A minibinder against Veillonella thioredoxin

The starting design was a 72-residue minibinder that laid its first helix across thioredoxin from Veillonella. All structures and binding outcomes here were computed, and none was measured.

Target sequence: MAVTKIESLEALETLLKDSSKVVVADFWATWCKPCELMNPEIEKLAEDMKDDLDVVTIDVEALKDVALKYNIQGIPTLICFKNGKEKDRIAGYKPAPIVEGLIRSIIK

Starting design: SEEAEAYFLFNLYARNLFGGGGLESLDSFSDADLDAAAREFLRHARENYSPETYRQYVRDVRRYLREIRRRR

Backbone model:
Amino acid sequence: MAVTKIESLEALETLLKDSSKVVVADFWATWCKPCELMNPEIEKLAEDMKDDLDVVTIDVEALKDVALKYNIQGIPTLICFKNGKEKDRIAGYKPAPIVEGLIRSIIK
Amino acid sequence: SEEAEAYFLFNLYARNLFGGGGLESLDSFSDADLDAAAREFLRHARENYSPETYRQYVRDVRRYLREIRRRR
Repeated sequence: MAVTKIESLEALETLLKDSSKVVVADFWATWCKPCELMNPEIEKLAEDMKDDLDVVTIDVEALKDVALKYNIQGIPTLICFKNGKEKDRIAGYKPAPIVEGLIRSIIK
Repeated sequence: SEEAEAYFLFNLYARNLFGGGGLESLDSFSDADLDAAAREFLRHARENYSPETYRQYVRDVRRYLREIRRRR
């Protein structure tokens, strides 16, 4: 519920269109060591903020078309969407308080 | 295209190994690091993709490395 695995570009686009919350897309891969550190923190944040935030995960190797469309040049990358539009992104590892601060600024 | 996919994945893989997951250009990597990244990426590709895709990735990565090295 708090974190949804994206299975296709169409699924992502539908979710972004239908969501009334801020959506954070977490771009990652199984071989990404910084992602191993960041992903559990993002999952906890998703649970803690579930009333205001949806988190989706995108495996860039499984969904290369999605990663290319959003011009992902490094992982981890978090993209924050509001009203279906990209508002900001974080490239590279960042501690959870930094990520939370960005998200809260977008919710306001 | 298949060539765009190989370059995309190889760049991400190499940056993750030697660039800390950042946005560094592979042009800045040493030849030794480029060779190591290619070896590890192609090992990963061999284990996770069809033989046809693996062979294409081998060709594309080798071409990409030649291009990088020609710019030096």

Along that helix, the binder's Leu12, Tyr13 and Asn16 gathered around target Trp31, while Glu5, Phe8 and Leu9 faced the target's stretch from Glu61 to Leu68. Binder Arg15 and Leu23 met target Gln73. The binder's second helix and the following loop brought His44 and Tyr49 to target Glu61. Each design was made from, and compared with, the best so far, called the template.

The first design put glutamate in place of Leu9, which touched target Glu61 and Lys64, and tryptophan in place of Leu12, which lay among target Trp31, Val60, Gln73 and Gly74. The model found it far less likely to bind and could not place it reliably. Charge repulsion, crowding or both may have been responsible.

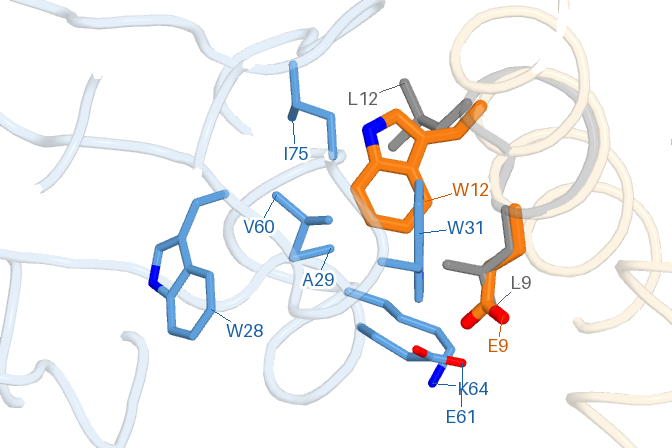
Glu9 and Trp12 overlaid on the template's pose near target Trp31, Val60 and Glu61, with old side chains gray, new ones orange and target residues blue. Dashes in these pictures mark polar contacts in a single prediction; the text goes by what most predictions agree on, which may be fewer bonds.

Next came phenylalanine in place of Tyr13, which rested on target Trp31. Predicted binding was about the same. The new ring kept that contact, suggesting that the hydroxyl contributed little.

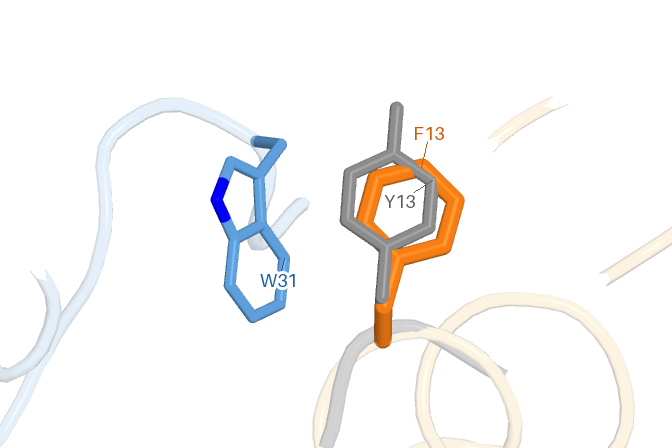
Phenylalanine in place of Tyr13, beside target Trp31.

Another design had tyrosine in place of Leu9, beside target Glu61 and Lys64, and lysine in place of Leu12, beside target Trp31 and Val60. The pair was expected to hurt greatly. No dependable pose emerged, perhaps because burying lysine's charge is costly, though the tyrosine may have contributed.

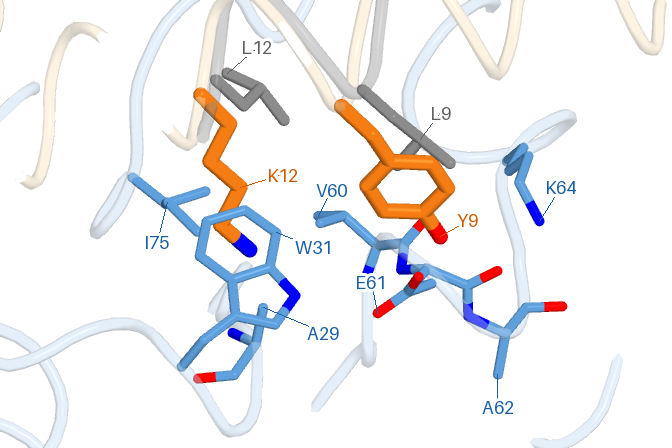
Tyr9 and Lys12 overlaid on the template's pose near target Trp31, Val60 and Glu61.

Tryptophan in place of Tyr13, a neighbor of target Trp31, came with alanine in place of Tyr49, which hydrogen-bonded to target Glu61 and Lys64. This design was less likely to bind, by the model. Trp13 still met the target's ring, but Ala49 made no lasting contact. The lost bonds were a plausible cause, although neither swap was tested alone.

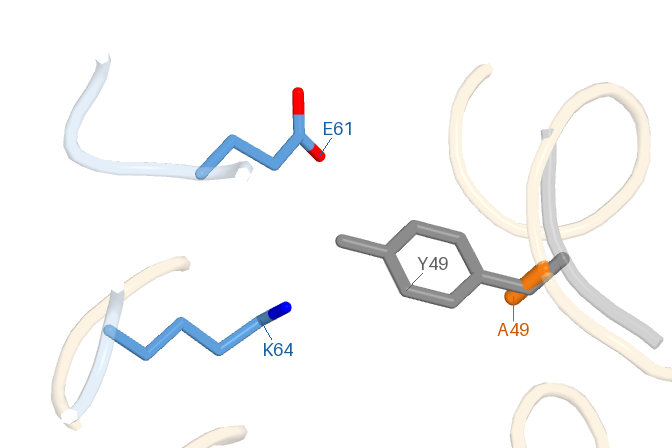
Alanine in place of Tyr49, near target Glu61 and Lys64.

Aspartate in place of Asn16 changed a residue lying against target Trp31 and Cys32. The swap was expected to hurt. Asp16 kept both contacts and added a hydrogen bond to the backbone of target Lys33, so the contacts did not explain the decline. Partly stripping water from a charged group may have outweighed the bond.

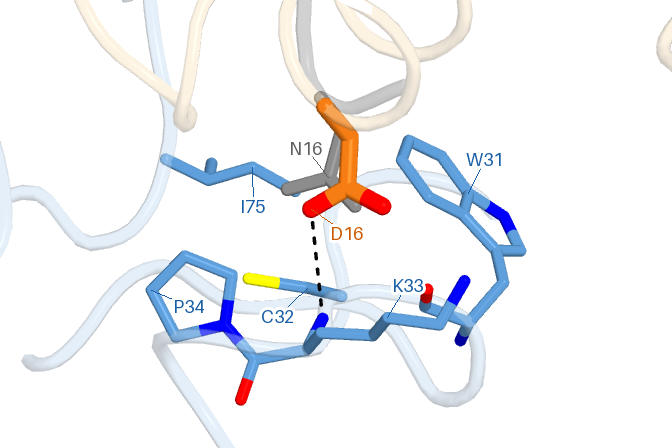
Aspartate in place of Asn16, near target Trp31, Cys32 and Lys33.

The same spot by target Trp31 and Cys32 then received tyrosine in place of Asn16. By the model, binding became far less likely. The binder's position was left uncertain, possibly because the large ring fitted poorly.

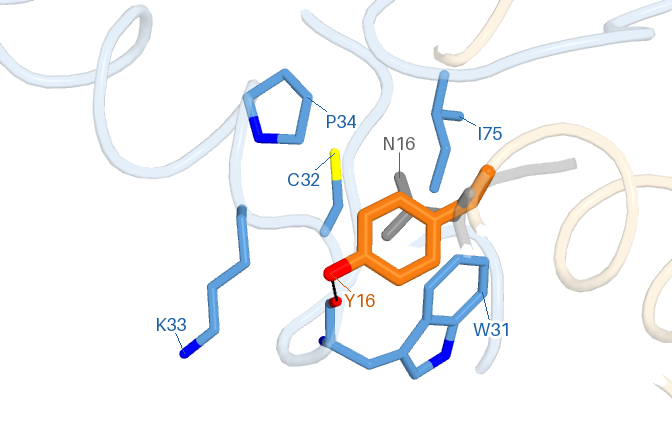
Tyrosine in place of Asn16, near target Trp31, Cys32 and Pro34.

On the second helix, valine went in place of His44, a hydrogen-bond partner of target Glu61. This was expected to hurt badly, and no trustworthy complex resulted. Valine's side chain cannot hydrogen-bond, so the binder may have lost a polar anchor.

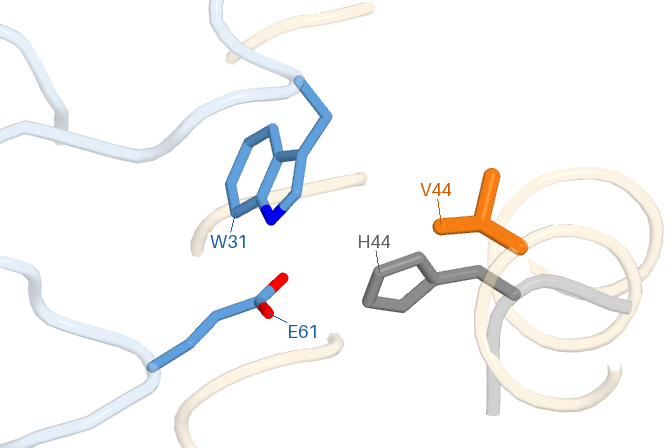
Valine in place of His44, near target Trp31 and Glu61.

Leucine in place of Phe8 altered the residue leaning on Ala67 and Leu68 in a target helix. The design was more likely to bind, by the model, and became the template. Leu8 kept both contacts and reached target Lys64, while binder Ala4 met target Leu68, although Tyr49 lost its hydrogen bond to target Lys64. The smaller side chain probably let the helices settle together.

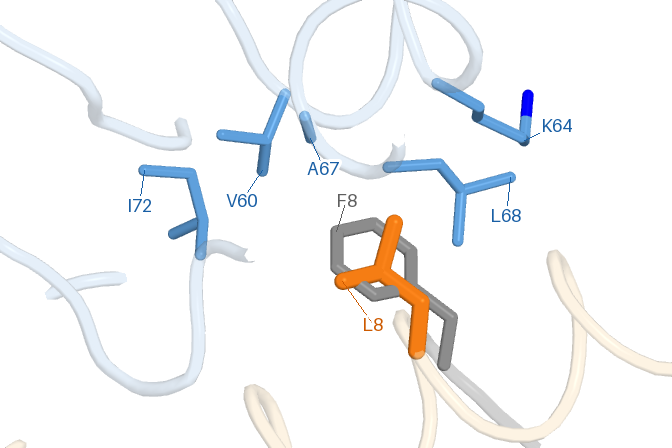
Leucine in place of Phe8, near target Lys64, Ala67 and Leu68.

Phenylalanine in place of Tyr13, against target Trp31, was then paired with threonine in place of Asp33, a second-helix residue without a steady target partner. Predicted binding hardly moved, and the template stayed. Phe13 preserved the ring contact and Thr33 remained unengaged, while Tyr49 ceased to press against target Glu61.

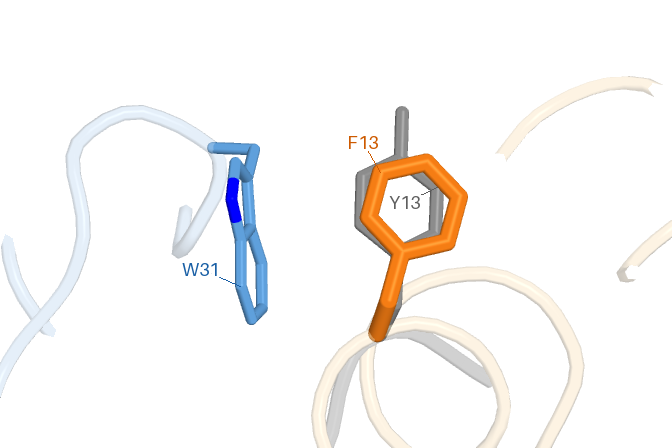
Phenylalanine in place of Tyr13, with target Trp31.

The next design carried arginine in place of Tyr7, which had no stable target contact, and lysine in place of Arg15, which hydrogen-bonded to the backbone of target Gln73. Together they were expected to help, and both entered the template. Lys15 kept the bond and Arg7 found no partner, so the contacts neither explained the gain nor singled out a swap.

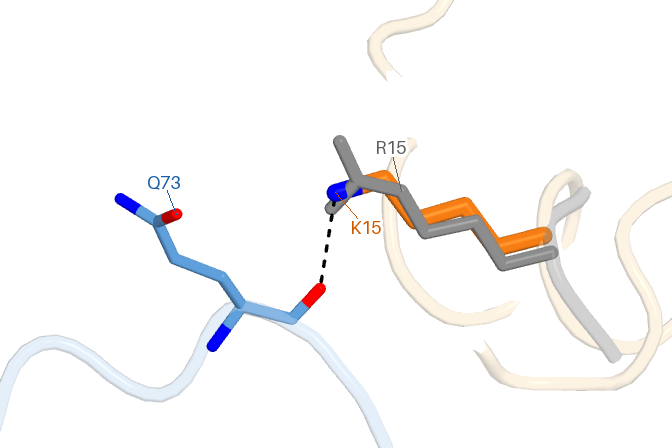
Lysine in place of Arg15, beside target Gln73.

Lysine in place of Leu9, which now touched target Val60, Glu61 and Lys64, accompanied aspartate in place of Tyr13, the ring on target Trp31. The model judged binding far less likely and gave no convincing arrangement. Both swaps put charge where nonpolar surface had packed, and either could have done the damage.

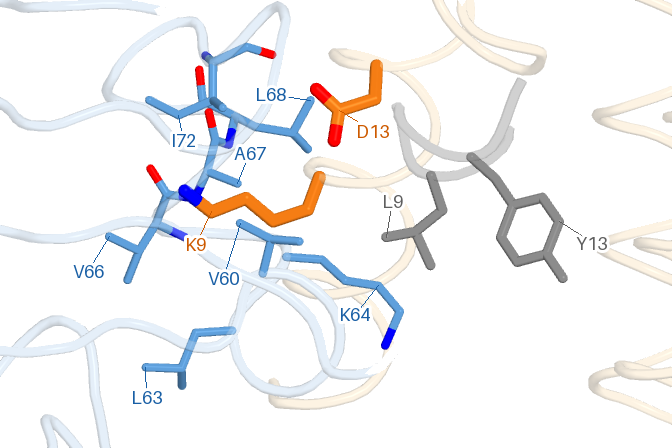
Lys9 and Asp13 overlaid on the template's pose, with target Val60, Lys64 and Ala67.

Phenylalanine in place of Leu8, which met target Lys64, Ala67 and Leu68, was combined with threonine in place of Lys15, the partner of target Gln73. The combination was expected to hurt. Thr15 lost the backbone bond, and Phe8 traded target Lys64 for Ile72. Binder Ala4, Leu9 and Leu12 parted from target Leu68, Val60 and Ile72 respectively, though Tyr49 regained its bond to target Lys64. Looser packing and the missing backbone bond may both have mattered.

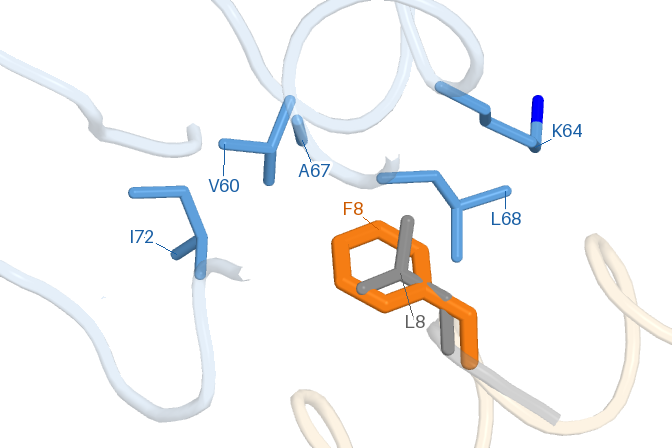
Phenylalanine in place of Leu8, near target Ala67, Leu68 and Ile72.

Two neighbors of target Trp31 changed together, with phenylalanine in place of Tyr13 and tyrosine in place of Asn16. The result was far less likely to bind, by the model. Phe13 held its contact, and Tyr16 spread from target Trp31 to Pro34, bonding to the Lys33 backbone, but binder Leu12 lost touch with target Trp31. Given the earlier single swaps, Tyr16 was the likely cause, perhaps by disturbing the central packing.

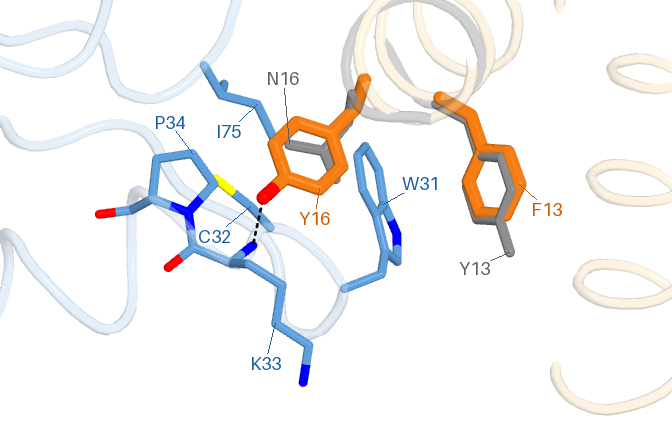
Phe13 and Tyr16 in place of Tyr13 and Asn16, near target Trp31, Lys33 and Pro34.

Phenylalanine in place of Tyr13, on target Trp31, was also tried alone in this template. It was expected neither to help nor to hurt and was not kept. The ring contact persisted, again suggesting that the hydroxyl was dispensable.

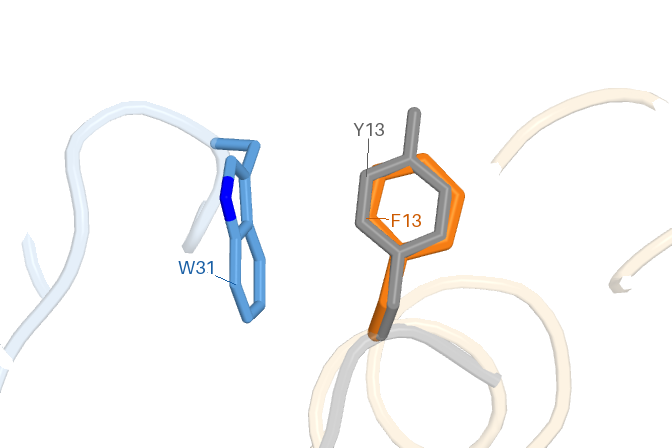
Phenylalanine in place of Tyr13, next to target Trp31.

Phenylalanine in place of Leu9 changed the side chain against target Val60, Glu61 and Lys64. The model rated binding about equally likely, so the template stood. Phe9 exchanged target Val60 for Trp31, Tyr49 recovered its bond to target Lys64, and Leu23 left target Gln73. Gains and losses may have balanced.

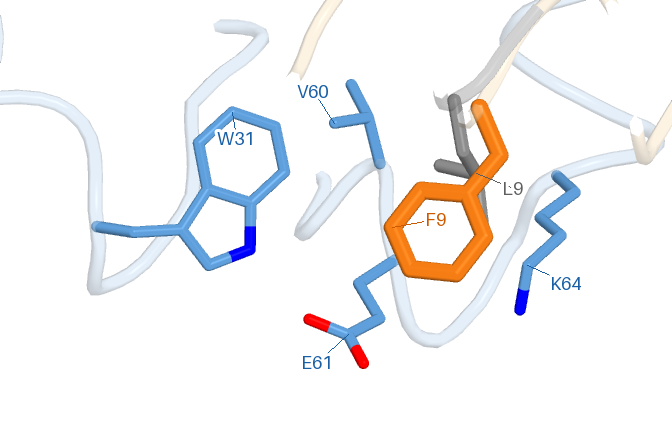
Phenylalanine in place of Leu9, near target Trp31, Glu61 and Lys64.

Leucine in place of Asn16, which touched target Trp31, came with asparagine in place of Gln56, a third-helix residue lacking any regular target contact. The model found this design more likely to bind, and it became the template. Leu16 nestled against target Trp31, Cys32, Pro34 and Ile75, while Asn56 stayed unengaged. Tyr49 bonded to target Lys64, and Leu9 and Leu23 lost target Val60 and Gln73 respectively. Filling a nonpolar patch plausibly explained the gain, although the swaps were not separated.

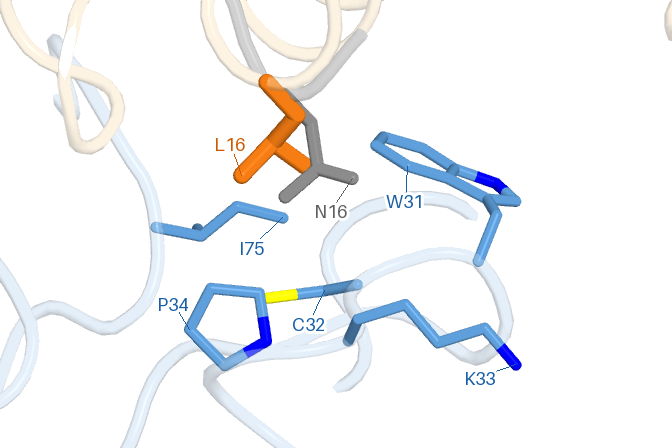
Leucine in place of Asn16, near target Trp31, Cys32, Pro34 and Ile75.

Glutamine in place of Leu12, then surrounded by target Trp31, Val60, Ile72, Gln73 and Gly74, was joined by alanine in place of Leu23, a loop residue now on target Ala91. These swaps were expected to hurt severely, and the binder could not be positioned with confidence. A polar amide probably suited the central site poorly, though shortening Leu23 may also have counted.

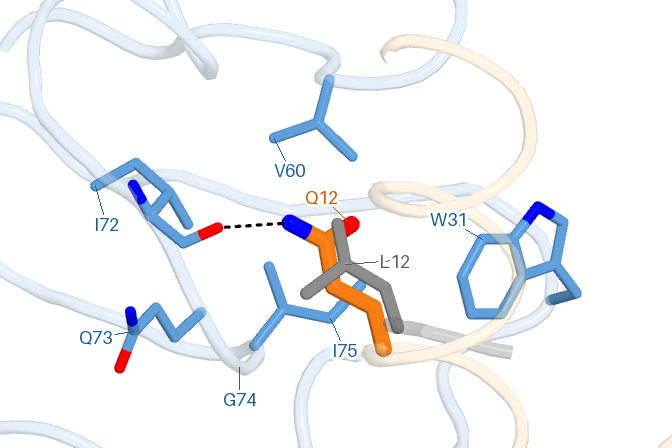
Glutamine in place of Leu12, near target Trp31, Val60 and Ile72.

The best design overall carried Arg7, Leu8, Lys15, Leu16 and Asn56. By the model, it was far more likely to bind than the start, and its interface was confidently predicted.

Final design: SEEAEARLLFNLYAKLLFGGGGLESLDSFSDADLDAAAREFLRHARENYSPETYRNYVRDVRRYLREIRRRR

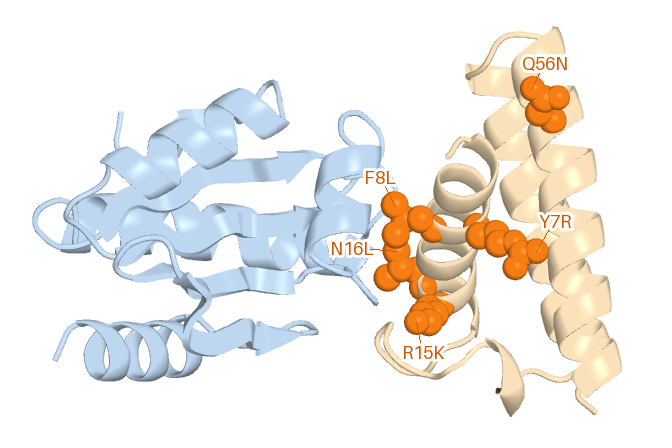
The final complex, with the target pale blue, the binder pale orange and side chains that differ from the start as orange spheres.

The predictions favored a nonpolar face on the binder's first helix, centered on Leu12 between target Trp31, Val60 and the Ile72 to Gly74 loop. Leucine suited binder position 8 better than phenylalanine, and the best design also used it at position 16, against target Pro34 and Ile75. Position 9 accepted leucine or phenylalanine, and position 13 tyrosine or phenylalanine. Around this face, the favored designs kept hydrogen bonds from position 15 to the backbone of target Gln73, and from His44 and Tyr49 to target Glu61.

The predictions went against designs that removed those polar partners, placed charge at binder positions 9, 12, 13 or 16, made position 12 polar or bulky, or put tyrosine at 16. They favored side chains of fitting size and polarity over those that merely added contacts.